# Mutational analysis of a minibinder against a DUF1858 domain-containing protein

The target is a DUF1858 domain-containing protein from the Cyanobacteriota/Melainabacteria group.

Target sequence: MNGKTRLSAALAAHPDVLEYIISLNPHDFSRLRNPLMNKVMPPRITLGRIAVMVGMPEQELVQKVMEIAGISDDSLIEYEEHVPLPTSQEEKPEWLKNCDPSLIKWVDVTPLDARLGDPMPPINIAVNTSKPGEIIGVKHMWEPQPLFDIWHAKHFEFWTEQIDADLWYIYVYHPATV

Starting binder sequence: SDYEGMSDDEIEEKLRDELAEFLDDLEYFWRHQPKLDFRSKADMNQFRSIIYTTRFLIENRAPLETLKAHIDYVLSLN

Here is the predicted structure of the unmutated complex.
């Protein structure tokens, strides 16, 4: 355990670590009592970052966490986090196989992705203004998995493919009515 | 069990309030802290996607099933 150890790994080592981290800055870290925050933030912050945020020597913070977790080994243990792999192994749907590709209405949000902009407005406009039978094609730098639940709830069909490491095509089908 | 005795409308409003608090906390760390320790570009983009989707669901008053699906997605992350 060292300054590169992620808070997620430290919290997994012992439940009392959470209360210690909160005690260092309750304004910032009491937010981690929220189960949603406890999933999202700890993998993205290191013990070294926490030490900087609270104005504490990194080694002092790490040693306290090790003491609480019952770790007496001073070896360097680095956690390597794995990025979730996007997967789409499904066969192309019939509405995509049979479509005229020239009729696909494309929305390219990769410029927004590149500058850390919010891609939701242009996608939402295109999908919400689509007509029954239309296909919206979205060019995105990552697979927007949370959007799939929104489209599913609206009874839209979708299919995704990865073109390159930083390029995804997402196809959203507005079903034809009866 | 926290939802025992609540109507669907009461549960929906409670979940929307919980997501609003979650969004405030996410935006606080995104805006007010030095760069987070993102594992990769994909990890940073996942974090951004969670912020953008949470905001969208709140602003569009998404229905109960959609709010539950998003919460379950976030809780399933590793």
């Amino acid at each position: 355990m060292n300054g590169k150890t992620r808070l997620s790994a430290a919290l997994a080592a012992h439940p009392d670590v959470l209360e210690y981290i909160i005690s260092l800055n309750p304004h910032d870290f009491s937010r981690l009592r929220n189960p949603l925050m406890n999933k999202v933030m700890p993998p993205r912050i290191t013990l070294g970052r926490i030490a900087v945020m609270v104005g504490m020597p990194e080694q002092e913070l790490v040693q306290k966490v090790m003491e609480i977790a019952g770790i007496s080994d001073d070896s360097l243990i680095e956690y390597e986090e794995h990025v979730p792999l996007p997967t789409s192994q499904e066969e192309k749907p019939e509405w995509l196989k049979n479509c005229d590709p020239s009729l696909i209405k494309w929305v390219d949000v990769t410029p927004l992705d590149a500058r850390l902009g919010d891609p939701m407005p242009p996608i939402n406009i295109a999908v919400n203004t689509s007509k029954p039978g239309e296909i919206i094609g979205v060019k995105h730098m990552w697979e927007p998995q949370p959007l799939f639940d929104i489209w599913h709830a609206k009874h839209f069909e979708f299919w995704t493919e990865q073109i390159d490491a930083d390029l995804w095509y997402i196809y959203v089908y507005h079903p034809a009515t009866v | 069990s926290d939802y025992e005795g609540m109507s669907d409308d009461e549960i929906e409003e409670k979940l929307r309030d919980e997501l609003a608090e979650f969004l405030d906390d996410l935006e606080y760390f995104w805006r007010h802290q030095p760069k987070l320790d993102f594992r990769s570009k994909a990890d940073m983009n996942q974090f951004r996607s969670i912020i953008y989707t949470t905001r969208f669901l709140i602003e569009n008053r998404a229905p109960l099933e959609t709010l539950k699906a998003h919460i379950d997605y976030v809780l399933s992350l590793n």

All structures and binding effects here are computed rather than measured, and may be mistaken.

## Helix 2 and the C-terminus

The starting binder, the first template, receives p.Lys41Met and p.Leu77Gln. Lys41, in helix 2, forms a salt bridge with target Asp166, and the backbone of Leu77 hydrogen-bonds to target Lys39. Binding probably persists unchanged. Met41 finds no lasting partner, which suggests that the salt bridge is dispensable, while Gln77 keeps a bond that needs no particular side chain.

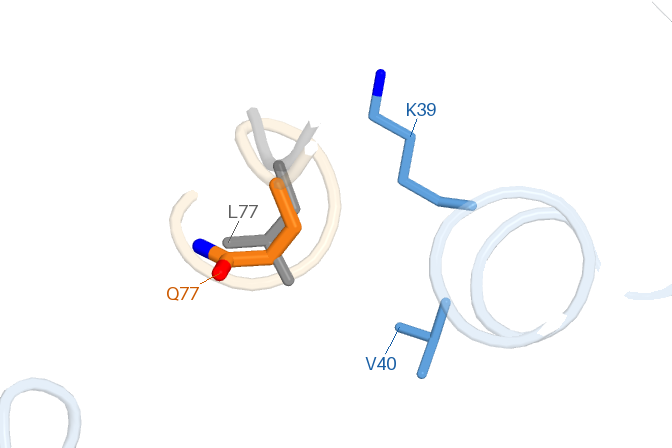
The p.Leu77Gln site beside target Lys39 and Val40, with the old side chain gray, the new one orange and target residues blue. Each close-up shows one of several predicted models, with close polar atoms joined by dashes; some don't hold up in repeat predictions, and the text doesn't count them.

The mutation p.Met44Trp enlarges a helix 2 residue that rests against target Leu116. Binding-wise, the mutant is predicted to be unchanged. Trp44 meets the same leucine and nothing further, so its extra surface apparently goes unused.

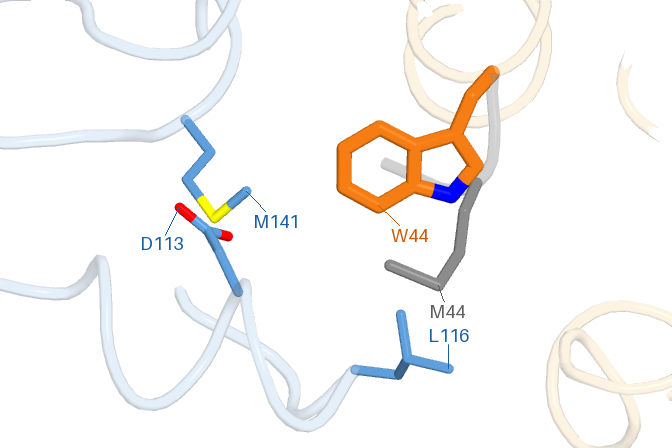
The p.Met44Trp site with target Asp113, Leu116 and Met141.

The next change, p.Asn45Val, replaces the binder's neighbour of target Trp142. The computed outcome is no appreciable change in binding. Val45 touches both Trp142 and Met141 of the target, but binder Arg55 loses its salt bridge to target Asp118, among other shifts that may offset the added nonpolar contact.

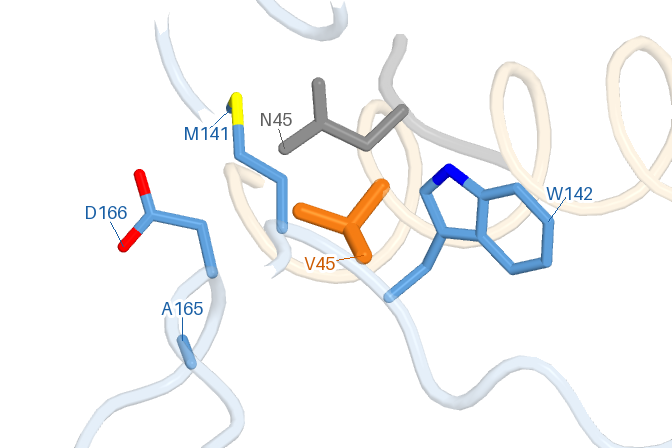
The p.Asn45Val site with target Met141, Trp142, Ala165 and Asp166.

Binder Ile50 lies against target Val40. Computed for p.Ile50Gln: essentially unaltered binding. The glutamine leaves Val40 and only grazes target Pro146, implying that the original hydrophobic contact contributes little. None of these mutations is carried forward.

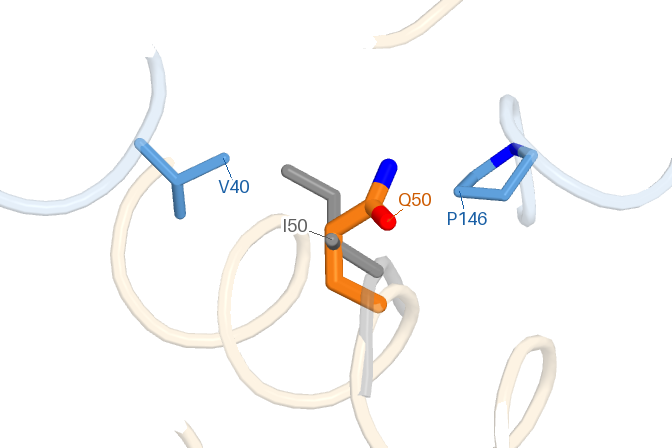
The p.Ile50Gln site with target Val40 and Pro146.

## Helix 1, the central loop and helix 2

The mutation p.Phe22Tyr adds a hydroxyl to a helix 1 ring that covers target Leu36, Met37 and Val40. Next to the template, this mutant is predicted to bind equally well. Tyr22 retains Leu36 but exchanges the other partners for target Asn34 and Pro35, with a backbone hydrogen bond to Asn34. The trade seems even, and the template stands.

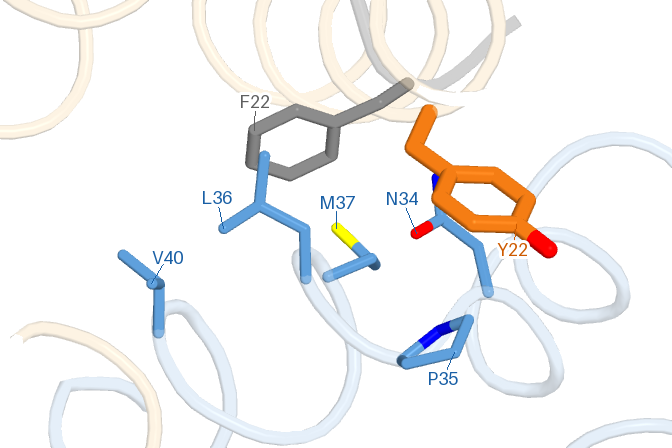
The p.Phe22Tyr site with target Asn34, Pro35, Leu36, Met37 and Val40.

A loop mutant combines p.Gln33Met and p.Arg39Lys. Gln33 touches target Met53, while Arg39 lies against target Arg6 and near the similarly charged Arg44. The modelled mutant is neither stronger nor weaker as a binder, and is set aside. Met33 has no stable contact. Lys39 forms a salt bridge with target Glu81 but remains beside Arg6, so some repulsion presumably persists.

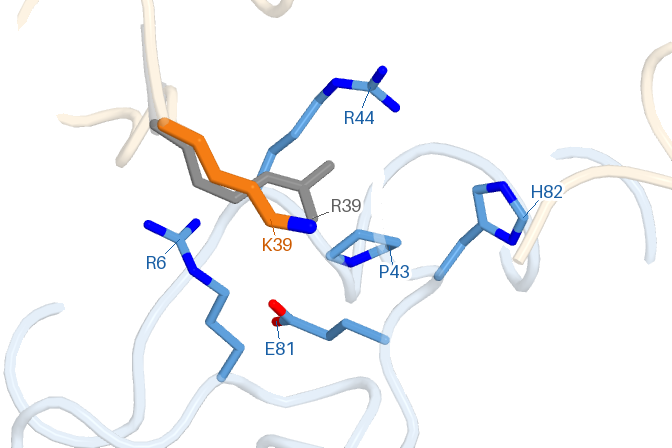
The p.Arg39Lys site with target Arg6, Pro43, Arg44, Glu81 and His82.

The mutations p.Leu36Ile and p.Phe56Met are made together. Leu36, in the loop, contacts target Met41, and Phe56, in helix 2, contacts target Met120, Asn124 and Ile150. Binding probably improves, and this mutant becomes the template. Ile36 reaches target Arg44 as well as Met41, and Met56 settles against target Met120 and Leu147. A flexible methionine may fit this nonpolar patch better than a rigid ring, but neither mutation is tested alone, so the credit cannot be divided.

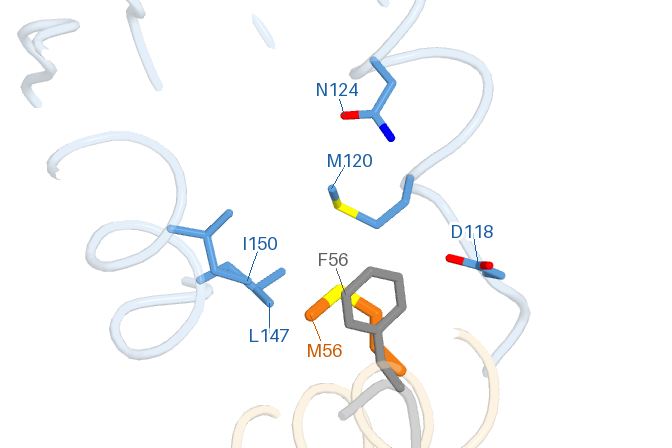
The p.Phe56Met site with target Asp118, Met120, Asn124, Leu147 and Ile150.

On this template, p.Pro34Gly is paired with p.Arg39Lys. Pro34 has no regular partner, and Arg39 still sits by target Arg6 and Arg44. Predicted binding is unchanged, and the pair is not retained. Gly34 brushes target Arg49, and Lys39 stays against Arg6. Binder Lys35 gains a salt bridge to target Asp28 but loses its backbone bond to Arg49, so the loop seems to rearrange without net benefit.

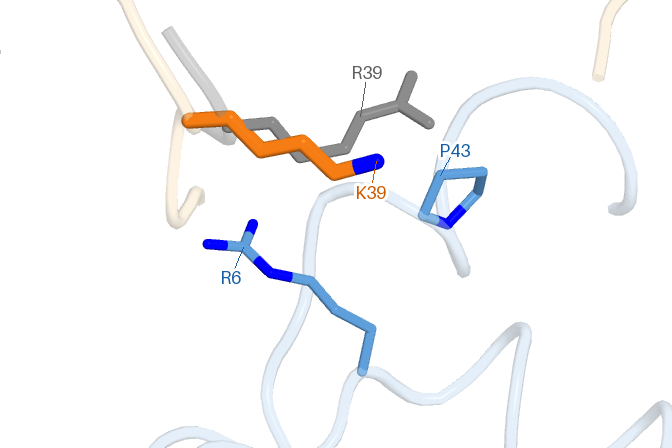
The p.Arg39Lys site with target Arg6 and Pro43, the old binder superposed on the new pose.

A single change, p.Arg39Pro, removes the binder's positive charge from beside target Arg6 and Arg44. The predicted outcome is a steep decline in binding, and the template is kept. Pro39 touches both arginines, but binder Asp37 loses its backbone bond to Arg6, and Ile36 loses hold of target Met41 and Arg44. Since lysine is tolerated here, the likely cause is proline's constrained backbone, which lacks an amide hydrogen and may distort the loop.

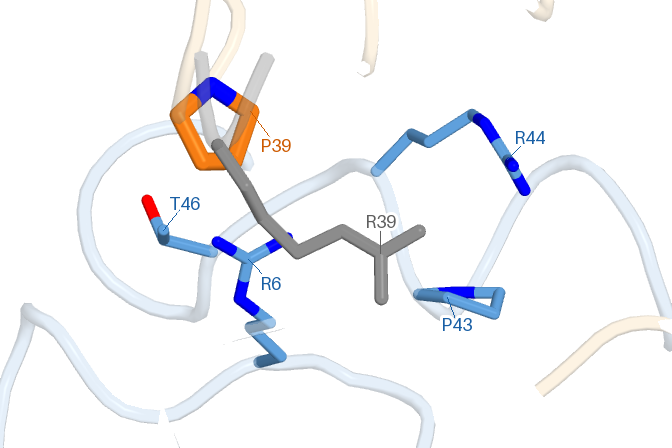
The p.Arg39Pro site with target Arg6, Pro43, Arg44 and Thr46, the old binder superposed on the new pose.

The next mutant carries p.Tyr28His and p.Ala42Arg. Tyr28, in helix 1, hydrogen-bonds to target His27 and Asp28 and leans on Arg31, whereas Ala42 has no consistent contact. Computed for the pair: unaltered binding, leaving the template in place. His28 bonds to Asp28 and Arg31, so a smaller polar ring apparently does similar work. Arg42 reaches target Val83 to no evident advantage.

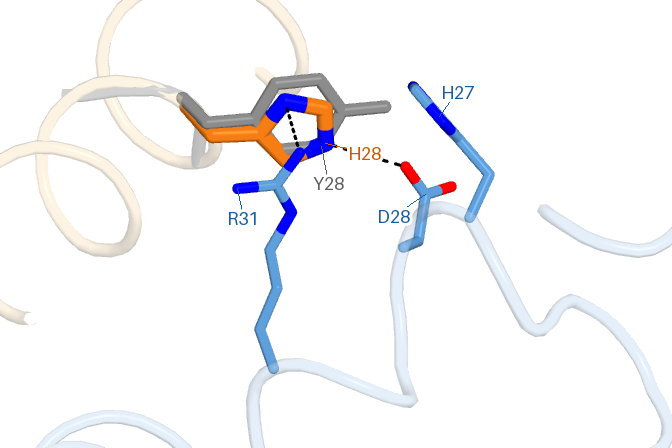
The p.Tyr28His site with target His27, Asp28 and Arg31, the old binder superposed on the new pose.

## Helices 2 and 3

The mutation p.Thr66Glu alters a helix 3 residue that makes no steady contact in the current template. The mutant is predicted to bind the target better, and becomes the new template. Glu66 extends to target Ile150 and Lys154, forming a salt bridge with the lysine. Its length and negative charge plausibly explain the gain, although new backbone hydrogen bonds, between binder Asn45 and target Trp142 and between binder Arg48 and target Asp113, may contribute.

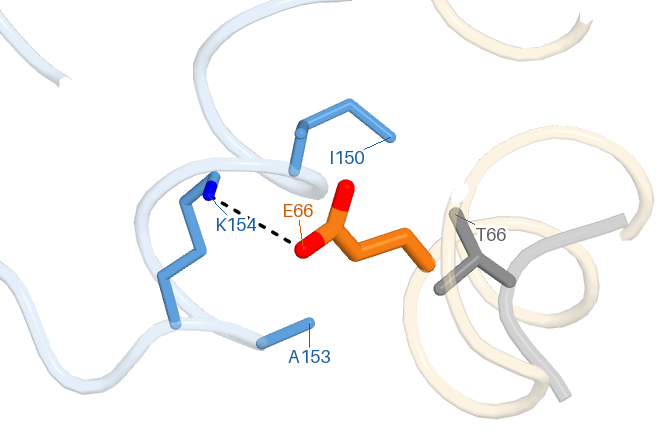
The p.Thr66Glu site with target Ile150, Ala153 and Lys154.

Aromatic rings enter helix 2 through p.Met56Trp and p.Asn60Tyr. Met56 contacts target Met120, Asn124 and Leu147, and Asn60 hydrogen-bonds to Asn124. In the model, this mutant binds neither more strongly nor more weakly. Trp56 gives up Leu147 for target Pro121 and Ile125, while Tyr60 forfeits the hydrogen bond and merely skims Ile125. The added bulk seems to relocate contacts without improving them.

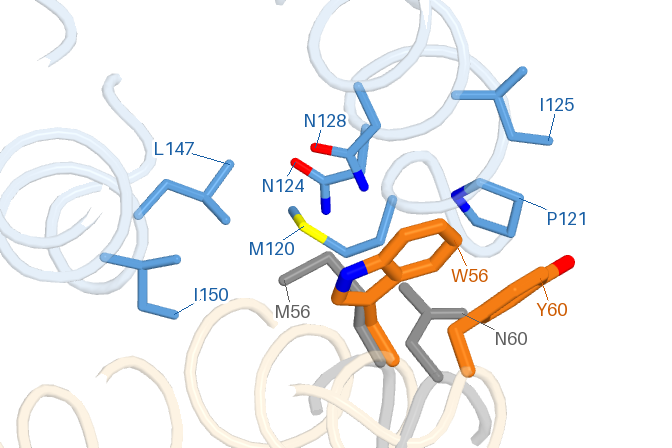
The p.Met56Trp and p.Asn60Tyr sites with target Met120, Pro121, Asn124, Ile125, Asn128, Leu147 and Ile150.

Another mutant joins p.Ala42Val and p.Met56His. Ala42 now lightly touches target Val83, and Met56 has the partners just described. Binding probably stays as it is. Val42 makes no lasting contact, and His56 keeps target Met120 while hydrogen-bonding to Asn124, perhaps compensating for the loss of Leu147. The template therefore retains Met56.

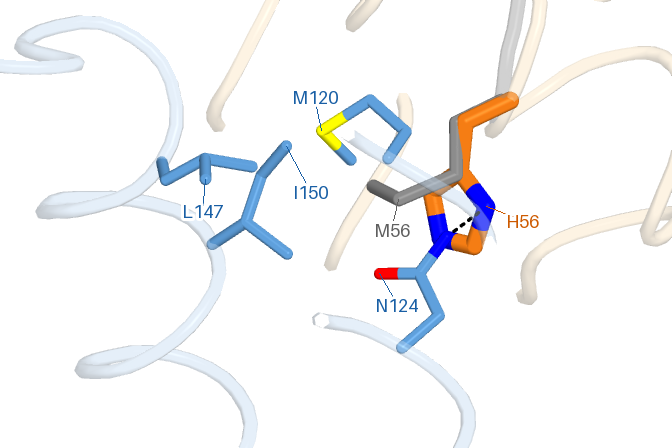
The p.Met56His site with target Met120, Asn124, Leu147 and Ile150.

## The central loop and its flanking helices

The mutations p.Asp25Trp and p.Asp37Glu replace binder aspartates. Asp25 forms a salt bridge with target Arg31. Asp37 bonds through its backbone to target Arg6 and Arg44, contacts Ile45, hydrogen-bonds to Thr46 and pairs with the charge of Arg49. Binding-wise, the mutant is predicted to be impaired, and it is dropped. Trp25 lies against target Asp28, Arg31 and Met37 without a salt bridge, and binder Tyr28 loses several contacts. Glu37 keeps the hydrogen bonds but loses Ile45 and Arg49, perhaps because it is too long. Either mutation could be responsible.

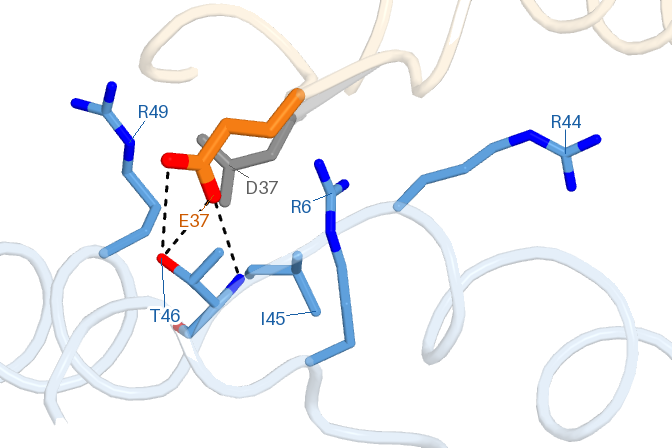
The p.Asp37Glu site with target Arg6, Arg44, Ile45, Thr46 and Arg49.

The binder next receives p.Asp37Ser and p.Asp43Asn, changing that same networked aspartate and another that forms a salt bridge with target Arg44. The computed outcome is a decline in binding, so the template stands. Ser37 retains only faint contact with target Arg6 and Arg44. Asn43 hydrogen-bonds to Arg44 and touches target Glu81, but is uncharged. Both mutants lacking Asp37 fare worse, suggesting that its size and charge suit this basic site, though neither isolates it.

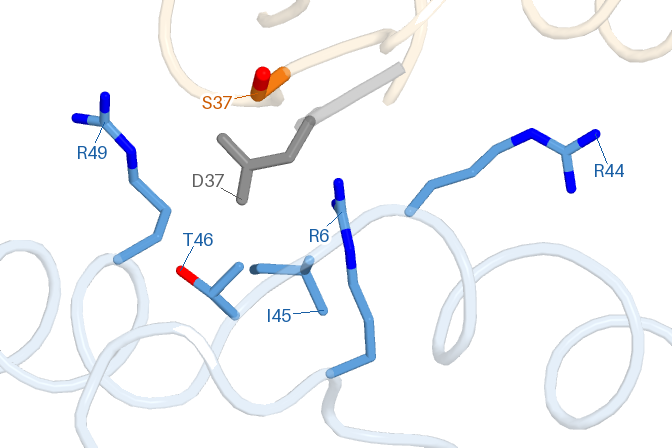
The p.Asp37Ser site with target Arg6, Arg44, Ile45, Thr46 and Arg49.

The mutation p.Tyr52Ala truncates a helix 2 residue that hydrogen-bonds to the backbone of target Gly117 and contacts Asp118, Pro119, Met120 and Trp142. Computed for this mutant: unaltered binding, and the template is retained. Ala52 touches only Met120, and binder Arg48 gains contact with target Asp113. The contacts do not explain why so large a loss is tolerated.

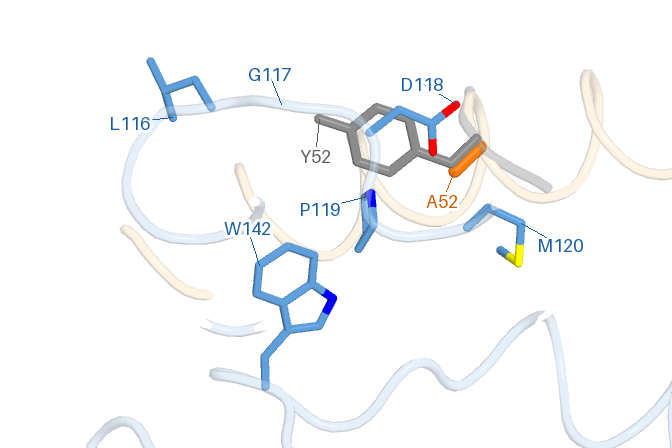
The p.Tyr52Ala site with target Leu116, Gly117, Asp118, Pro119, Met120 and Trp142.

## The interface as a whole

The best design carries p.Leu36Ile, p.Phe56Met and p.Thr66Glu. It is predicted to bind far better than the starting binder, with a confidently modelled interface.

Final binder sequence: SDYEGMSDDEIEEKLRDELAEFLDDLEYFWRHQPKIDFRSKADMNQFRSIIYTTRMLIENRAPLEELKAHIDYVLSLN

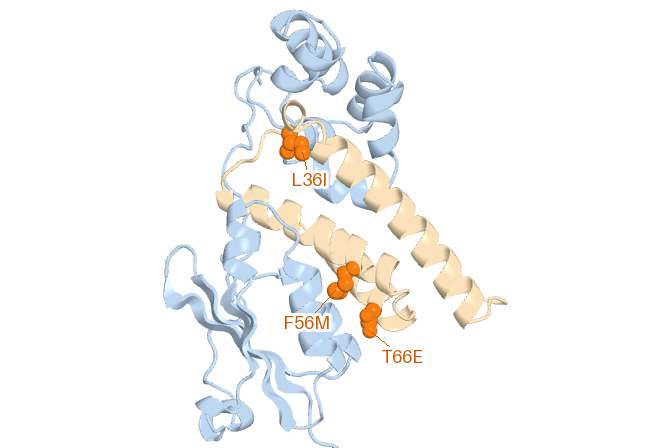
The final complex, with the target pale blue, the binder pale orange and side chains that differ from the start as orange spheres.

The predictions favor acidic side chains facing the target's basic residues. Glu66 opposite target Lys154 is the only gain traced to a single mutation. Asp37 appears to anchor the loop at target Arg6, Thr46 and Arg49, and Asp25 and Asp43 are best kept opposite target Arg31 and Arg44, although these aspartates are tested only in pairs.

Binder Ile36 and Met56 are favored together, though Ile36 has no steady contact in the final model, and position 56, facing target Met120, also accepts tryptophan or histidine in paired mutants. Binder Phe29 and Phe47 cover the nonpolar surface around target Met41, but their importance is untested. Rings serve at positions 22 and 28, while positions 41, 44, 45, 50 and 52 tolerate the substitutions tried. The predictions argue most strongly against proline at position 39, where arginine or lysine serves, and more tentatively against lengthening or neutralizing Asp37.